# Antibody edits against an archaeal 4Fe-4S protein

The target is a 4Fe-4S dicluster domain-containing protein from Candidatus Bathyarchaeota archaeon. Its site is an arginine-rich surface of strands and loops with an adjoining helix.

Target sequence: MKVELRFDTRIVNEPAITSVALEKGVLLNILRAQVDEHGGRVLLEIPDDRVDEVVEAFERRGVKAYRRTLVEINDRCISCGHCITLCPVEALYRDELELTVRVDADKCIQCGRCVDACPMRAIILLI

Starting antibody Fv: VH: QVQLPESGPRLVKPSETLSLTCSVSGESINRPGAEWTWIRQHPGKGLEWIGNIFYSGSTNYSPSLKTRLTISIDTSKNQFYLRLNSATAADTAVYYCARERRSYDESKGQNEIDAVWGQGTTVTVSS VL: DIVMTQSPLSLPVTPGEPASISCRSSQSFDDGMLRNDIDWYLQKPGQSPQLLIYLVSNRESGVPDRFSGSGSGTYFTLKISRVEAEDVGVYYCMQSIFSPYTFGQGTKVEIK

Backbone model:
């Protein structure tokens, strides 16, 4: 599973990622890292069966951890359904009760076709 | 149900230490994904973040208060504390404790945030 | 420190009308990589603040669907589709992306 880490400039000088990997005995794959004057933002891939304990270990160190939603649909969405027809893996669908467009995160392959196709620019790809 | 009553002296003399206790009831303070926070509100003014603590003892402090500020936690008493040294009239405010907890709802594929605030306690710094 | 600037600071409303409050940050949070921790709080008269919206657009449990949040980059908005008398109070935006966490100045919503 992909997990976003957020930490301030104080913590960026500490080996939080390697310390958690050693503590838990888990390989953590760094997919992206961005460090600026206000802190660090890092995207990790963590084995699905170890996510909870790894996230807990980061949070104990004062690092915020969010499990990543691969594609987000914001409130610019008008539920037109154009993105549903374009998704090659059928990860986008219309909720039967609310008739709104939703994402099945387990099916999404992060191809980004829906982001470019949305007439309202309501879809955000998180990497 | 989670409650966060603040307690401590309501009148503090200049140069003395402002000390407050937040007593956590309805859950253990020793929880992953939780941040334990102090916020204050000066008379007729907005909200000011003071700092937070994780159950591990890791802290973040507002830079304007950092040199006078200590936030601490006692997991055996299910309490966390604010100490602000060398109080001045500018420290007169309503002080709140709060808890923010992050979790993940697998059925929605969504990060969740829950926030609980205390009722606030007024502290006056005056001769 | 990141400054959050709210507009308007005072918002008199008639019940049943829509309301909109903006919050602008002194720098961008949205570089296309990660999500933003932008929250909206309501402090009703004589009460502690209560969380309405978290992560820009997610409603807290028990918050009516007339409240919605949106935004990206440096500009964020809270909307109330139809204001009710119980919605009066001071609204704050907050960023919890970078320490120190900072609030907007507040927007006082009151019945005119």

Numbering is sequential along each chain. Binder residues are marked VH or VL, and unmarked residues are the target's. All structures and binding outcomes here are computed, not measured.

## VH loops and their VL neighbours

How does VH T59S/G109R with VL S99T affect recognition? The VH T59 backbone hydrogen-bonds to R10, VH G109 grazes T69, and VL S99 grazes D8.

Predicted recognition is essentially unchanged, so the starting design remains the parent, the base for further edits. VH S59 keeps the bond, probably because it needs only backbone. VL T99 packs against D8, while VH R109 sits near the like-charged R68.

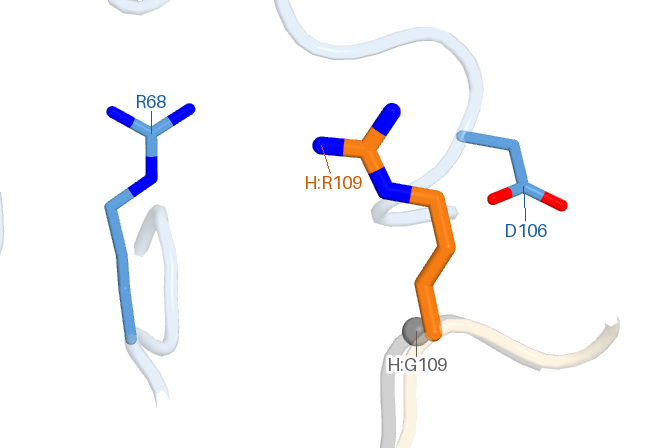
VH G109R near target R68 and D106, with the old binder overlaid on the new pose (old side chain gray, new orange, target blue). These views use one predicted model apiece and draw its polar contacts as dashes; the text follows the consensus of the predictions, so the two can differ.

What, is the effect of VH G33Y/N111M? The VH G33 backbone bonds to E59, and VH N111 touches Y66 and bonds to the R67 backbone.

Negative: predicted binding falls sharply, and the parent stays. No reliable pose emerges. Tyrosine may crowd the helix, and methionine lacks asparagine's hydrogen-bonding amide.

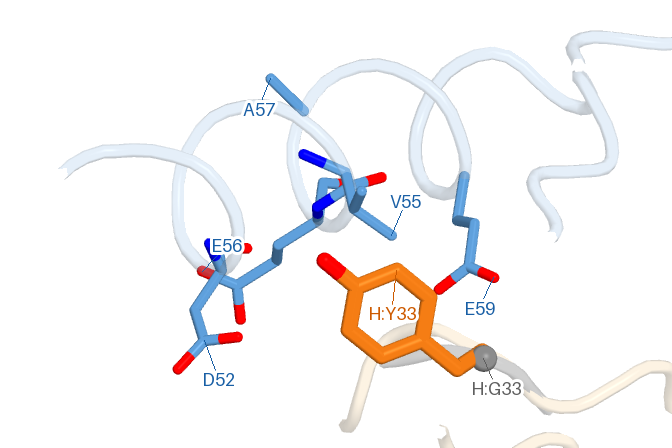
VH G33Y overlaid on the parent's pose, near target E56 and E59.

Would binding be better or worse after VH G33T/Y104L with VL R35K? VH G33 bonds to E59, and VH Y104 rests on R67. VL R35 salt-bridges E72, touches L126 and bonds to R6 through its own backbone.

Worse, the prediction says, so the edits are dropped. The pose is too uncertain to show why.

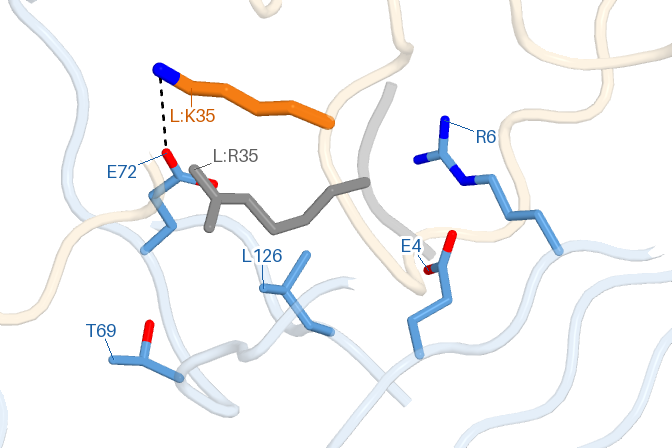
VL R35K near target R6, E72 and L126.

## CDR-L1 and the target's strands

In your opinion, does VL M33F/R35P bind more poorly or more strongly than the parent? VL M33 lies against R32, and VL R35 meets R6, E72 and L126.

Modelled binding is comparable, and the parent stays. VL F33 spreads across E4, R32 to Q34 and R41 to L43. VL P35 keeps the R6 bond and touches Y66 but loses the salt bridge, which may cancel the added packing.

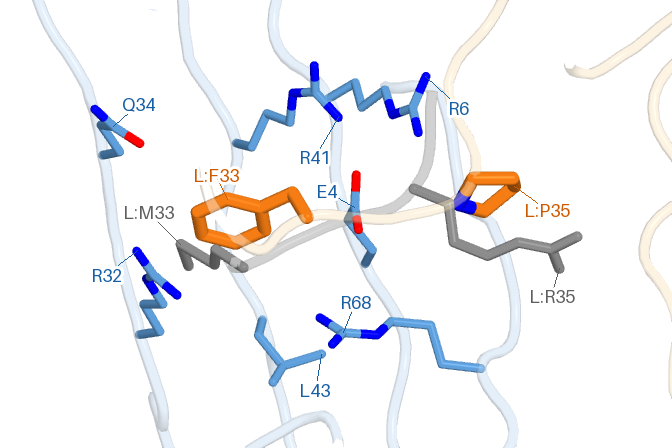
VL M33F/R35P near target E4, R6, R32 and R41.

How does recognition respond to VH F54L with VL D37E? VH F54 rests on G62, while VL D37 salt-bridges R6 and K64 and hydrogen-bonds to Y66.

Predicted recognition improves, and this design becomes the parent. VL E37 keeps the same partners, and VH L54 only brushes the target. The pose shifts, bringing VL M33 and VL R35 against L125. That may help, but the contacts single out neither edit.

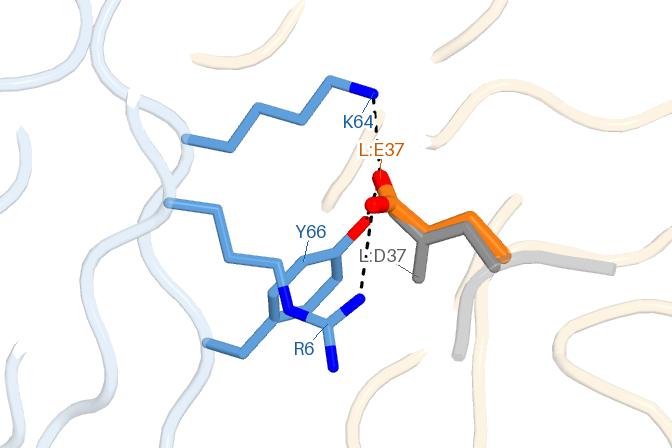
VL D37E near target R6, K64 and Y66.

What does VH N111D with VL L34F do to binding? VH N111 now touches Y66, R67 and I127, and VL L34 touches E4.

The computed effect is negative, so neither edit is kept. VL F34 gains broad strand contacts, but the pose moves, and VH P32 and VH Y55 lose their packing against the helix. Those losses may outweigh the gain.

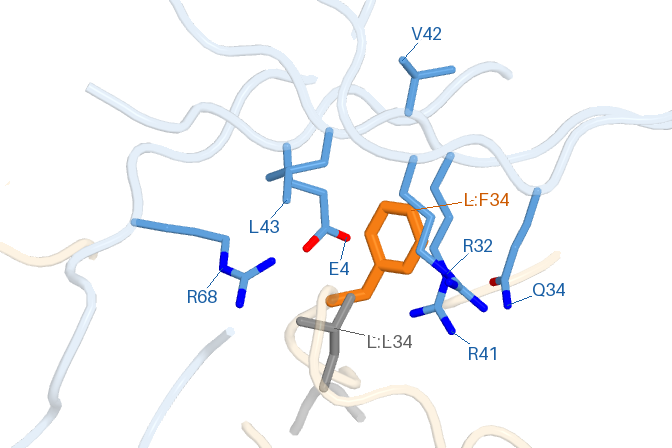
VL L34F near target E4, R32 and R41, with the old binder overlaid on the new pose.

Would VL L34F/R35L/E37D bind better or worse? VL L34 touches E4, VL R35 meets R6 and I124 to L126, and VL E37 holds R6, K64 and Y66.

Neither: expected binding is similar, and the parent stays. VL F34 again packs broadly, VL L35 lies against Y66 and R68, and VL D37 loses K64. New packing plausibly balances lost polar contacts.

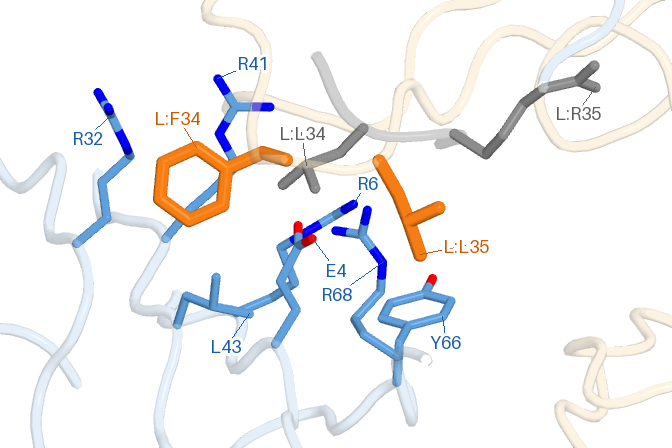
VL L34F/R35L near target R32, R41, Y66 and R68.

What is your view of VH T59Q/Y104K with VL R35L, compared with the parent? VH T59 bonds to R10, VH Y104 rests on R67, and VL R35 meets R6 and I124 to L126.

It is predicted to bind more poorly and is set aside. VH K104 gains a salt bridge to D52, but in the shifted pose VL E37 loses its bridges to R6 and K64, possibly the costlier change.

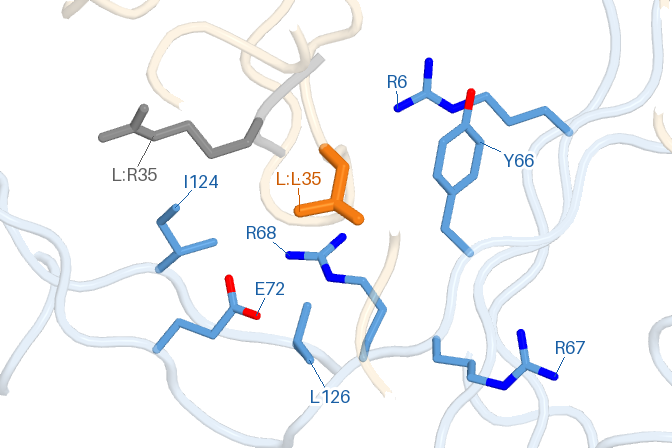
VL R35L near target R6, Y66, R68 and E72.

## CDR-H3 and the VL loops

What happens to recognition after VH Y104R with VL F98L? VH Y104 lies against R67, and VL F98 against H38.

Predicted recognition suffers badly, and the parent stays. There is no dependable pose to inspect, though two aromatic rings are gone and the new arginine could repel R67.

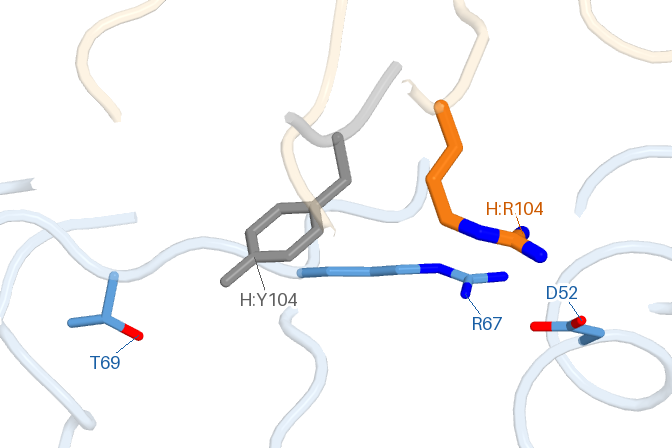
VH Y104R near target D52, R67 and T69.

What, briefly, is the effect of VH Q110R with VL M33E/R59Y? VL M33 touches R32, C111 and L125, while the other two have no lasting contact.

Positive, by prediction, making this design the parent. In a shifted pose, VL E33 salt-bridges R32 and R68, VH R110 bonds to the I73 and N74 backbone, and VL Y59 lies against N74 and R76. An acid should suit those arginines, but any of the edits could contribute.

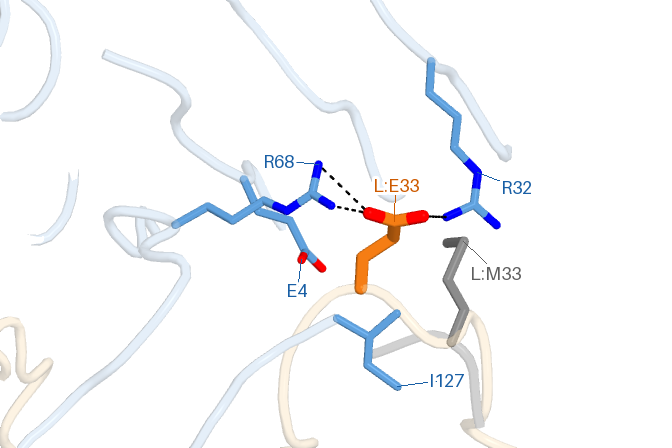
VL M33E near target R32 and R68, with the old binder overlaid on the new pose.

Would binding rise or fall after VL E33M/R35L? VL E33 pairs with R32 and R68. VL R35 pairs with E72 and meets R6, I124 and L126.

Modelled binding falls, so the parent stays. VL M33 packs against R32 and L43, and VL L35 against Y66, but their salt bridges are gone. Since VL R35L was tolerated in one earlier design, losing the acid seems the likelier cause.

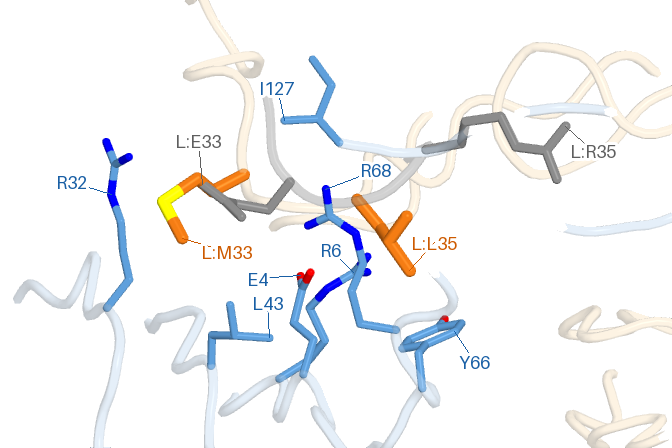
VL E33M/R35L near target R32, Y66 and R68.

How would you judge VH Y55D/R110F with VL S57T against the parent? VH Y55 rests on R60, VH R110 runs along E72 to N74, and VL S57 skims N74 and I124.

It is predicted to bind far more poorly and is discarded. VH D55 loses R60, and VL T57 only skims I124. VH F110 still packs but makes no hydrogen bonds, and nearby VH S107 lets go of V103. Loosening two VH loops together may explain the drop.

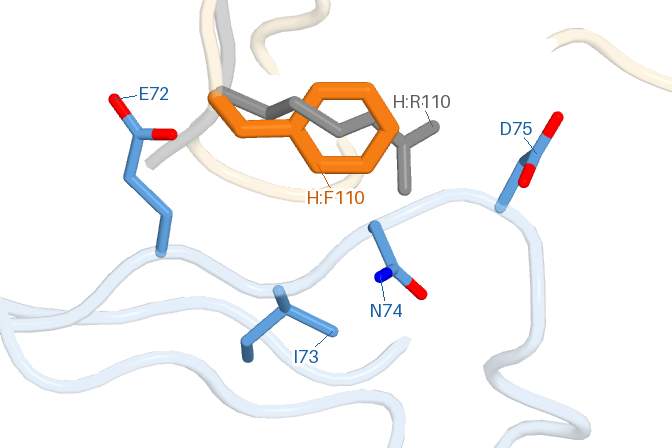
VH R110F near target E72, I73, N74 and D75.

## Charged contacts around target Y66

How does VH G33S with VL D31E/E37D change recognition? VH G33 grazes E59, VL D31 bridges R32 and R41 close to the acidic E4, and VL E37 holds K64 and Y66.

Predicted recognition improves, and this design becomes the parent. VH S33 still grazes E59, VL E31 disengages, and VL D37 trades K64 for R6. Less repulsion from E4 may help, but with salt bridges also lost, the contacts explain the gain only partly.

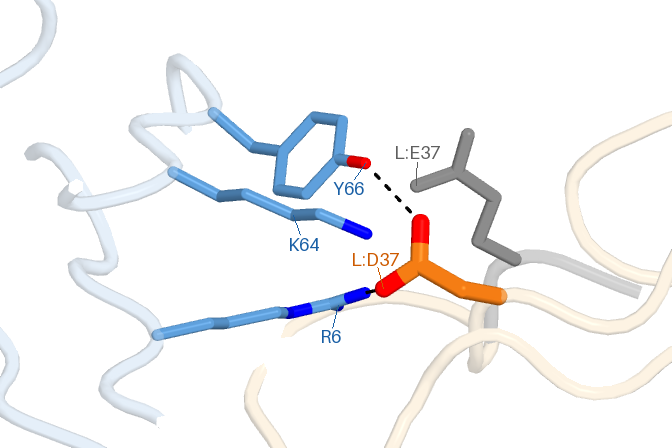
VL E37D near target R6, K64 and Y66.

What, in short, is the effect of VH N52D/L54I/R102Y? VH N52 and VH L54 contact R10, while VH R102 salt-bridges E59 and packs against K64 and Y66.

Negative, as computed, so the parent stays. VH D52 bridges R10 but sits near the acidic D8, and VH I54 still touches R10. VH Y102 keeps the packing without the E59 bridge. Either change of charge could be responsible.

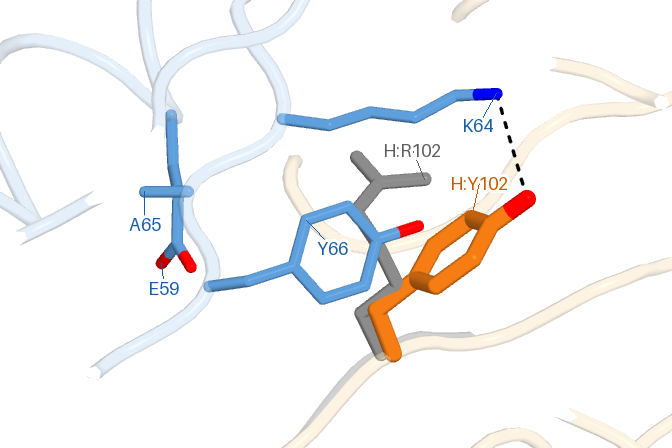
VH R102Y near target E59, K64 and Y66.

## The whole interface

The best design carries VH G33S/L54/R110 changes (VH G33S/F54L/Q110R) and VL D31E/M33E/R59Y, with VL D37 restored. Its modelled interface is confident, and its predicted binding is far better than the starting design's.

Final sequence: VH: QVQLPESGPRLVKPSETLSLTCSVSGESINRPSAEWTWIRQHPGKGLEWIGNILYSGSTNYSPSLKTRLTISIDTSKNQFYLRLNSATAADTAVYYCARERRSYDESKGRNEIDAVWGQGTTVTVSS VL: DIVMTQSPLSLPVTPGEPASISCRSSQSFDEGELRNDIDWYLQKPGQSPQLLIYLVSNYESGVPDRFSGSGSGTYFTLKISRVEAEDVGVYYCMQSIFSPYTFGQGTKVEIK

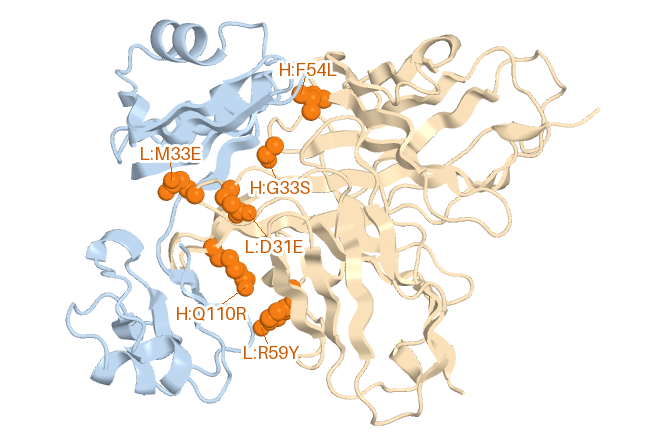
The final complex, with the target pale blue, the binder pale orange and side chains that differ from the start as orange spheres.

What does this target want from a binder? The predictions favor acids facing its basic strands: glutamate at VL 33 for R32 and R68, and either acid at VL 37 beside R6, K64 and Y66. In CDR-H3, they favor VH R102 for E59, VH R110 for D75, and VH N111 for the R67 backbone. They also favor tyrosines against arginines: VH Y55 on R60, VH Y104 on R67 and VL Y59 on R76.

Every design combines edits, so these preferences are inferences. The predictions favor keeping VH 33 small and avoiding replacement of VH Y104, or of the CDR-H3 arginines at the interface with aromatics. Extra hydrophobic packing in CDR-L1 brings no predicted gain, especially where it costs salt bridges.